Designing a minibinder against a Bacillota HTH domain-containing protein

The target is an HTH domain-containing protein from Bacillota: MISLTKRQMDILKQLLGQADYINVKQLAELYEVSERTIRYDLDFIESFLKEYDVTLIRKPGKGIYVRVK

The starting minibinder is: MSVREQARKVTAILAGWLLQQLEKIRREGFKEHAEEKHRAVVEVISYIAGVAKGDKELGKEVLKLAKRARKLNLEEVVEYLLDKLSKVYKRLRQ

Backbone model:
């Protein structure tokens, strides 16, 4: 029923609380899942965040960052 | 972004999400997977209370909701939070 996992909430909190990029590989290692799993989490989180004027920015080679508008 | 502004923004986003899940639970009914739903709702509101602590007044308010939620069954907590958390959410969106 509630599909948002603790992992997804933690990732959302990290993204919203940091000024710097977060590395997908680091998240995958931290939560002991594949990078593909993290990318699926981020796609879901991105769609959700659009309702709140928050943009997910993905920079190849650097990572992921959010901008609050 | 200040610690207080971050707390308010993250709280608003998570509260909005939880409210959507609560509406879904109410539409689908309280019998299927009731223990799992109840545990998840209590865990999420408790997590939100931790995030809200970055704003002292908001933190006190959300903590009160989380403490009450732990004493309620699934149907009661869904209706309680749809009433009380929605008011917090609306203020944060202003």
């Amino acid at each position: 029923m509630i599909s948002l996992t603790k992992r997804q909430m933690d990732i959302l909190k990290q993204l919203l609380g940091q000024a710097d990029y977060i590395n997908v590989k680091q998240l995958a290692e931290l939560y002991e899942v594949s990078e593909r799993t993290i990318r699926y989490d981020l796609d879901f989180i991105e769609s959700f965040l659009k309702e709140y004027d928050v943009t997910l920015i993905r920079k190849p080679g650097k990572g992921i960052y959010v901008r609050v508008k | 972004m200040s610690v207080r502004e971050q707390a308010r923004k993250v709280t608003a986003i998570l509260a909005g999400w939880l409210l959507q899940q609560l509406e879904k639970i109410r539409r689908e009914g309280f019998k299927e997977h009731a223990e799992e739903k109840h545990r998840a709702v209590v865990e999420v509101i408790s997590y939100i209370a931790g995030v809200a602590k970055g704003d002292k007044e908001l933190g006190k308010e959300v903590l009160k909701l989380a403490k009450r939620a732990r004493k309620l069954n699934l149907e009661e907590v869904v209706e309680y939070l749809l009433d009380k958390l929605s008011k917090v959410y609306k203020r944060l969106r202003q």

Everything said here about binding, structures and outcomes alike, comes from computational prediction rather than measurement.

What does Q6Y/T11V do in the binder's first helix? The starting design has no reliable pose, so neither old residue has contacts to compare. The double mutant ranks higher and becomes the template, the design on which further mutations are made. Y6 hydrogen-bonds to the backbone of target L16, while V11 makes no consistent target contact. The tyrosine may provide an anchor, but the trial does not separate the two mutations.

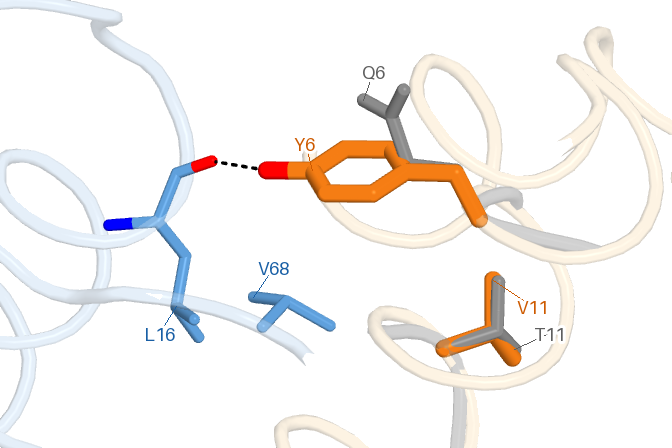
Q6Y/T11V near target L16 and V68, with the old binder overlaid on the new pose, old side chains gray, new ones orange and target residues blue. Only one of the repeated predictions is pictured each time, with dashes for its possible hydrogen bonds; a bond that most other predictions lack is treated as absent in the text.

How does I13V/E43D fare? Binder I13 rests against target L16, F48, L49 and Y52, and E43, in the second helix, forms a salt bridge with target K6. The variant ranks lower and is set aside. It has no dependable pose. Both side chains lose a carbon, so either might fall short of its partners.

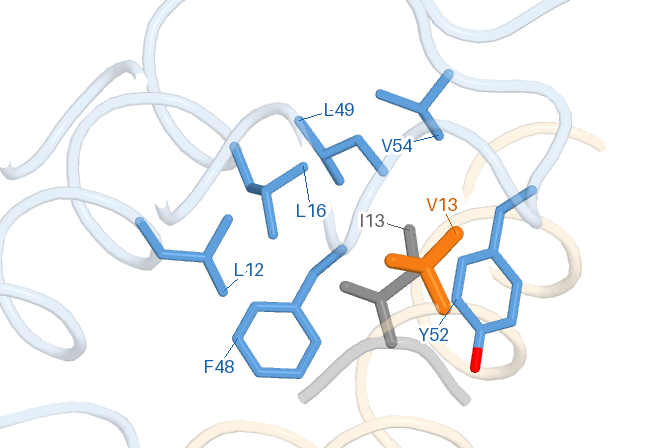
I13V with target L12, L16, F48, L49, Y52 and V54.

What about L14N, which replaces a first-helix leucine lying against target L12? This ranks lower, so the template keeps its leucine. The binder can no longer be placed with confidence, perhaps because a polar amide is a poor substitute at a hydrophobic contact in this template.

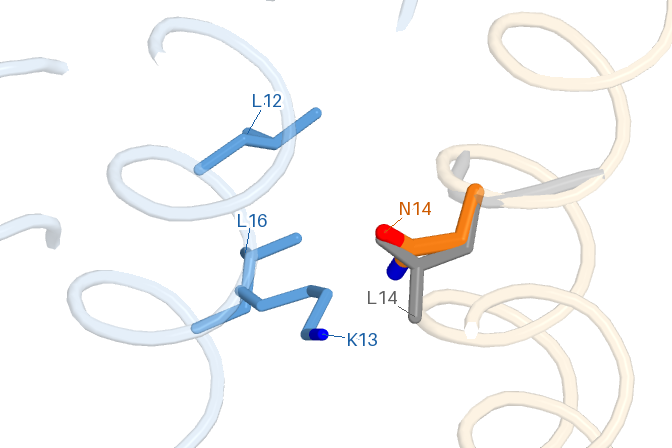
L14N overlaid on the earlier pose, with target L12, K13 and L16.

Does Y47W change anything in the second helix, where the tyrosine leans on target K13? The ranking is about level, and Y47 stays. Tryptophan lies against the same lysine, suggesting that either ring will serve. Elsewhere, binder W17 trades packing against target T5 and F48 for a hydrogen bond to the backbone of target L4, and binder Q21 loses its hydrogen bond to target T5.

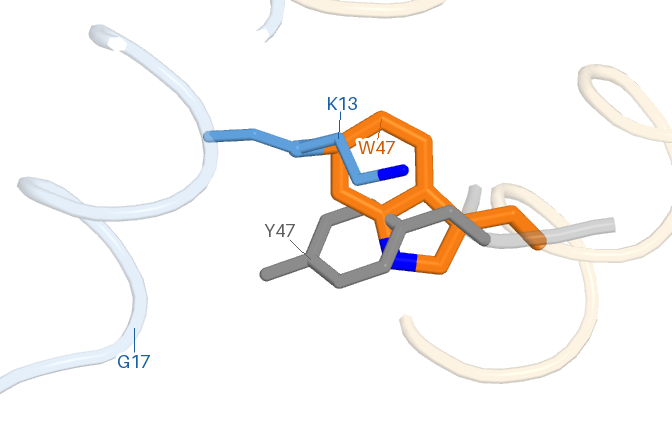
Y47W beside target K13 and G17.

What comes of R4K, at a first-helix position with no lasting target contact? It ranks higher and joins the template. K4 makes no lasting contact either, but the interface shifts. Binder L14 now packs against target K13, and binder W17 and Q20 hydrogen-bond to the backbones of target L4 and I2, respectively. W17 leaves target T5 and F48, and binder Q21 loses its bond to T5. The benefit seems indirect, and since Y47W produces the same W17 bond without a gain, that bond alone is an unlikely explanation.

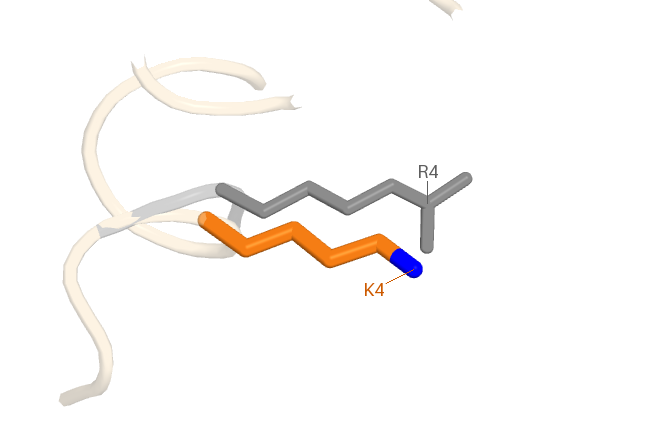
R4K, with no target residue close enough to draw.

What happens with I13W, which enlarges a binder residue that now packs against target Y52? The design ranks far lower, and I13 stays. No reliable pose emerges, possibly because the bulky indole cannot fit the space that isoleucine occupies.

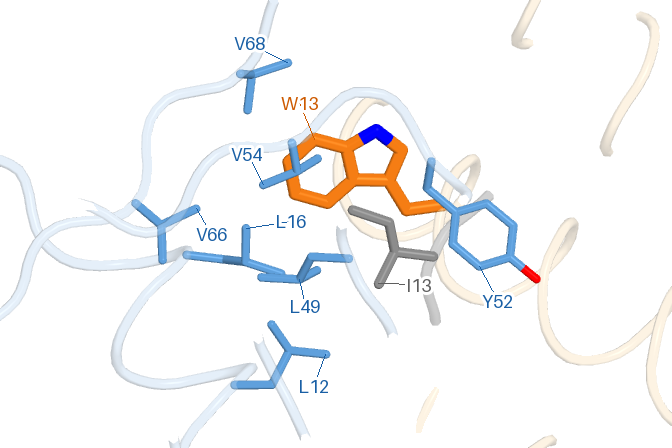
I13W with target L12, L16, L49, Y52, V54, V66 and V68.

And I13G, which removes that side chain from target Y52 altogether? It too ranks far lower and is dropped. The pose is again uncertain. Glycine offers no side-chain packing and tends to destabilize helices, so together with the tryptophan result, this suggests a need for a hydrophobic residue of about isoleucine's size.

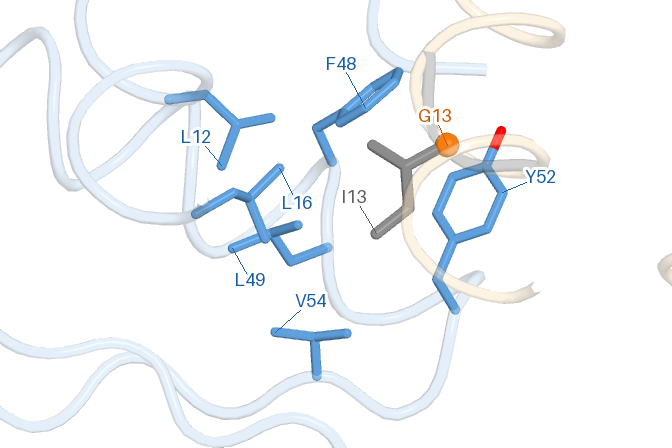
I13G overlaid on the earlier pose, with target L12, L16, F48, L49, Y52 and V54.

How does L14N fare in the current template, where the leucine lies against target K13? Here it ranks higher and is carried forward. N14 just grazes target M9 and K13, and binder Q20 gains packing against target S3. Only R4K distinguishes this sequence from the earlier L14N variant. Plausibly the shifted interface puts position 14 in more polar surroundings, beside a lysine rather than a leucine, where an amide is more at home.

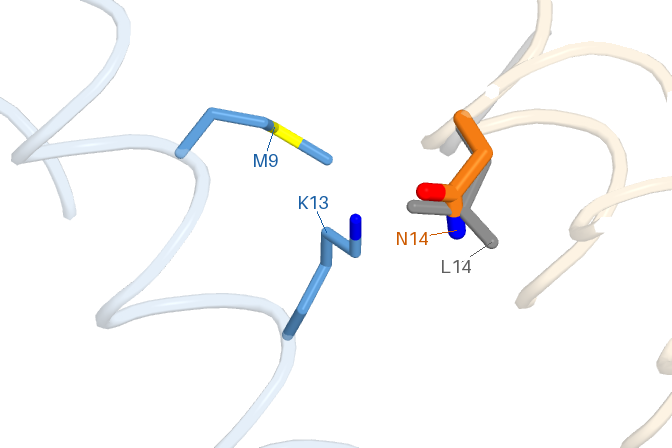
L14N near target M9 and K13.

What does A12F do, where the first helix only brushes target Y52? The result ranks far lower, and the alanine is retained. With no trustworthy pose to inspect, a reasonable guess is that the phenyl ring crowds Y52. A light contact need not mean there is room to fill.

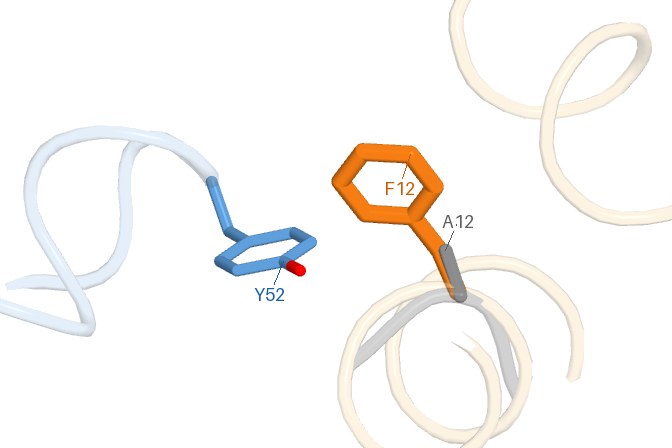
A12F overlaid on the earlier pose, beside target Y52.

How about Q20F, farther along that helix? The glutamine hydrogen-bonds to the backbone of target I2 and rests against target S3. Phenylalanine ranks far lower and is not kept. The binder's placement becomes uncertain, probably in part because the ring cannot hydrogen-bond as an amide does.

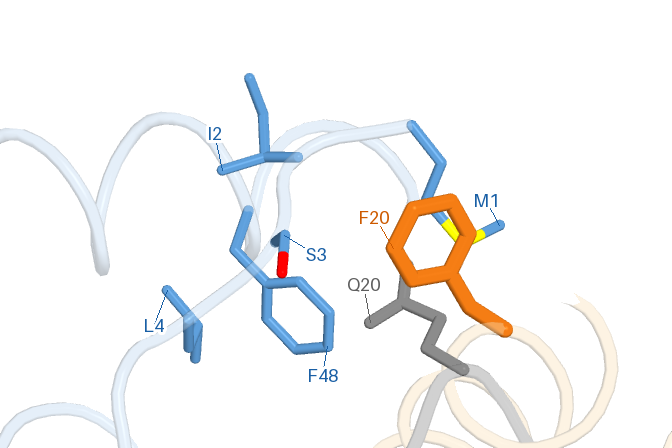
Q20F with target M1, I2, S3, L4 and F48.

What does the pair A12F/L65I bring? Binder A12 lightly touches target Y52, while L65, in the third helix, has no consistent target contact. Ranking far lower, the pair leaves the template unchanged. It yields no reliable pose, just like A12F alone, so L65I evidently fails to compensate. Its own effect remains unknown.

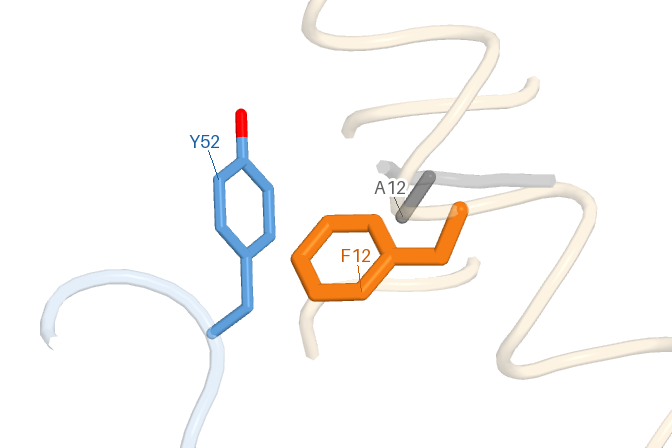
A12F next to target Y52.

What follows from R93K in the binder's fourth helix? The arginine forms a salt bridge with target E51, hydrogen-bonds to its backbone, and packs against both it and target Y52. Lysine ranks far lower, so R93 remains. The pose is lost even though the charge is preserved, which suggests that arginine's flat guanidinium group and multiple hydrogen-bond donors matter.

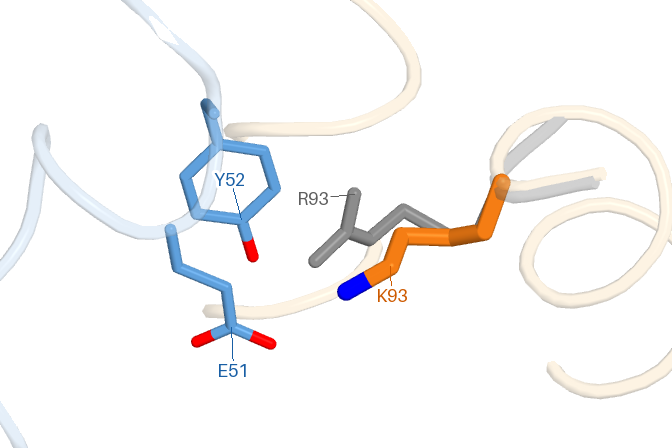
R93K overlaid on the earlier pose, with target E51 and Y52.

What of M1Q/R93N? Binder M1, in the N-terminal loop, lies against target V68 and K69, while R93 engages target E51 and Y52. This combination ranks far lower and is discarded. It has no convincing pose. Asparagine lacks arginine's reach and charge, which could be enough to explain the drop, but losing the methionine may contribute.

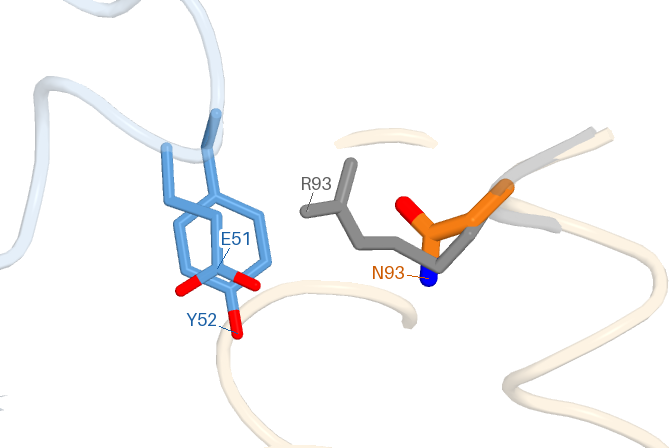
R93N overlaid on the earlier pose, with target E51 and Y52.

How does the first helix take K9V? The lysine hydrogen-bonds to the backbone of target Y52 and lies along target V54 and V68. With valine the design ranks far lower, and K9 is kept. The binder no longer settles into a clear pose. Valine is hydrophobic like those target valines, but it is short and its side chain cannot hydrogen-bond, so it probably cannot do both of lysine's jobs.

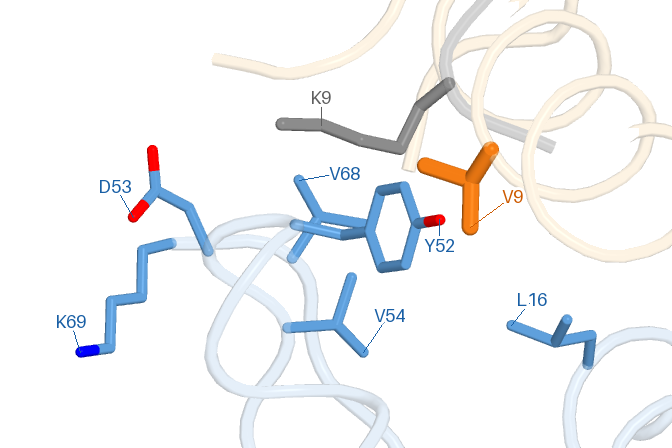
K9V with target L16, Y52, D53, V54, V68 and K69.

What is the effect of G16S, where the first helix makes glancing contact with target Y52? It ranks far lower, leaving glycine in place. No dependable pose is found. The helix may pass too close to the target here for even a small side chain, though so faint a contact does not establish that.

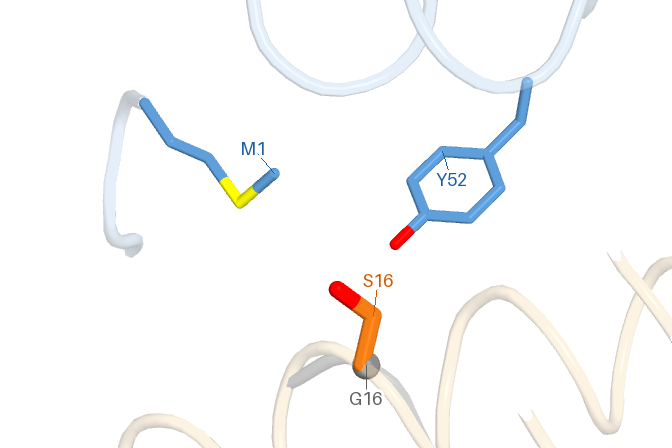
G16S overlaid on the earlier pose, with target M1 and Y52.

What happens with V44E, at a second-helix position that has no steady partner on the target? The variant ranks far higher and becomes the template. E44 forms a salt bridge with target K13. Glutamate's extra length and negative charge likely let it engage a lysine that valine could not.

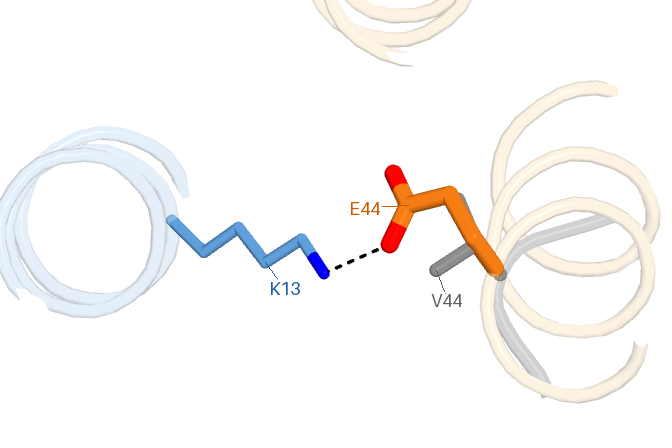
V44E beside target K13.

The best design overall carries R4K/Q6Y/T11V/L14N/V44E, ranks far higher than the start and has a confidently predicted interface. Its sequence is: MSVKEYARKVVAINAGWLLQQLEKIRREGFKEHAEEKHRAVVEEISYIAGVAKGDKELGKEVLKLAKRARKLNLEEVVEYLLDKLSKVYKRLRQ

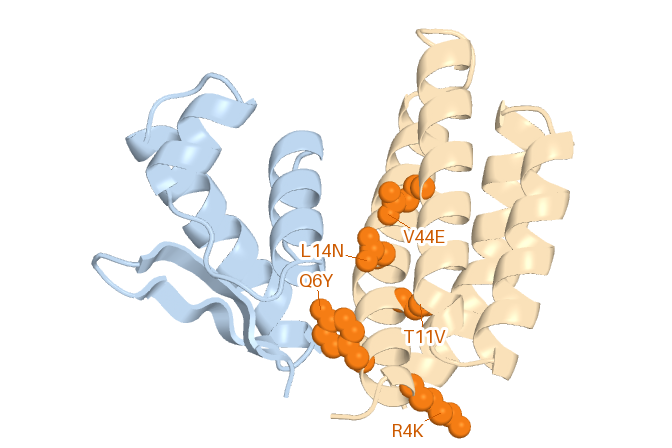
The final complex, with the target pale blue, the binder pale orange and side chains that differ from the start as orange spheres.

The predictions favor a binder that surrounds target Y52 and covers the hydrophobic residues nearby. Position 13 suits a medium-sized hydrophobic side chain, with isoleucine resting against target L16 and Y52. Binder positions 12 and 16 do better staying small, as alanine and glycine. Long basic side chains combine packing with backbone hydrogen bonds: binder K9 bonds to target Y52, and binder R93 to target E51, with which it also forms a salt bridge. In the final model, binder Y89 hydrogen-bonds to target Y52, binder Y6 bonds to the backbone of target L16, and binder M1 covers target V68 and K69, although none of these three is tested alone.

Toward the target's N-terminus, the modelled interface uses hydrogen bonds from binder W17, Q20 and Q21 to target L4, I2 and S3, respectively, with W17 also packing against target L4, K6 and M9. At target K13, the predictions favor a glutamate at binder position 44 and accept either tyrosine or tryptophan at 47. Asparagine at binder position 14, which ends up against target M9, helps only in the trial with K4 present. The changes to avoid are added bulk at binder positions 12 and 16, a much larger or smaller residue at 13, a hydrophobic replacement for K9 or Q20, and even the conservative exchange of R93 for lysine.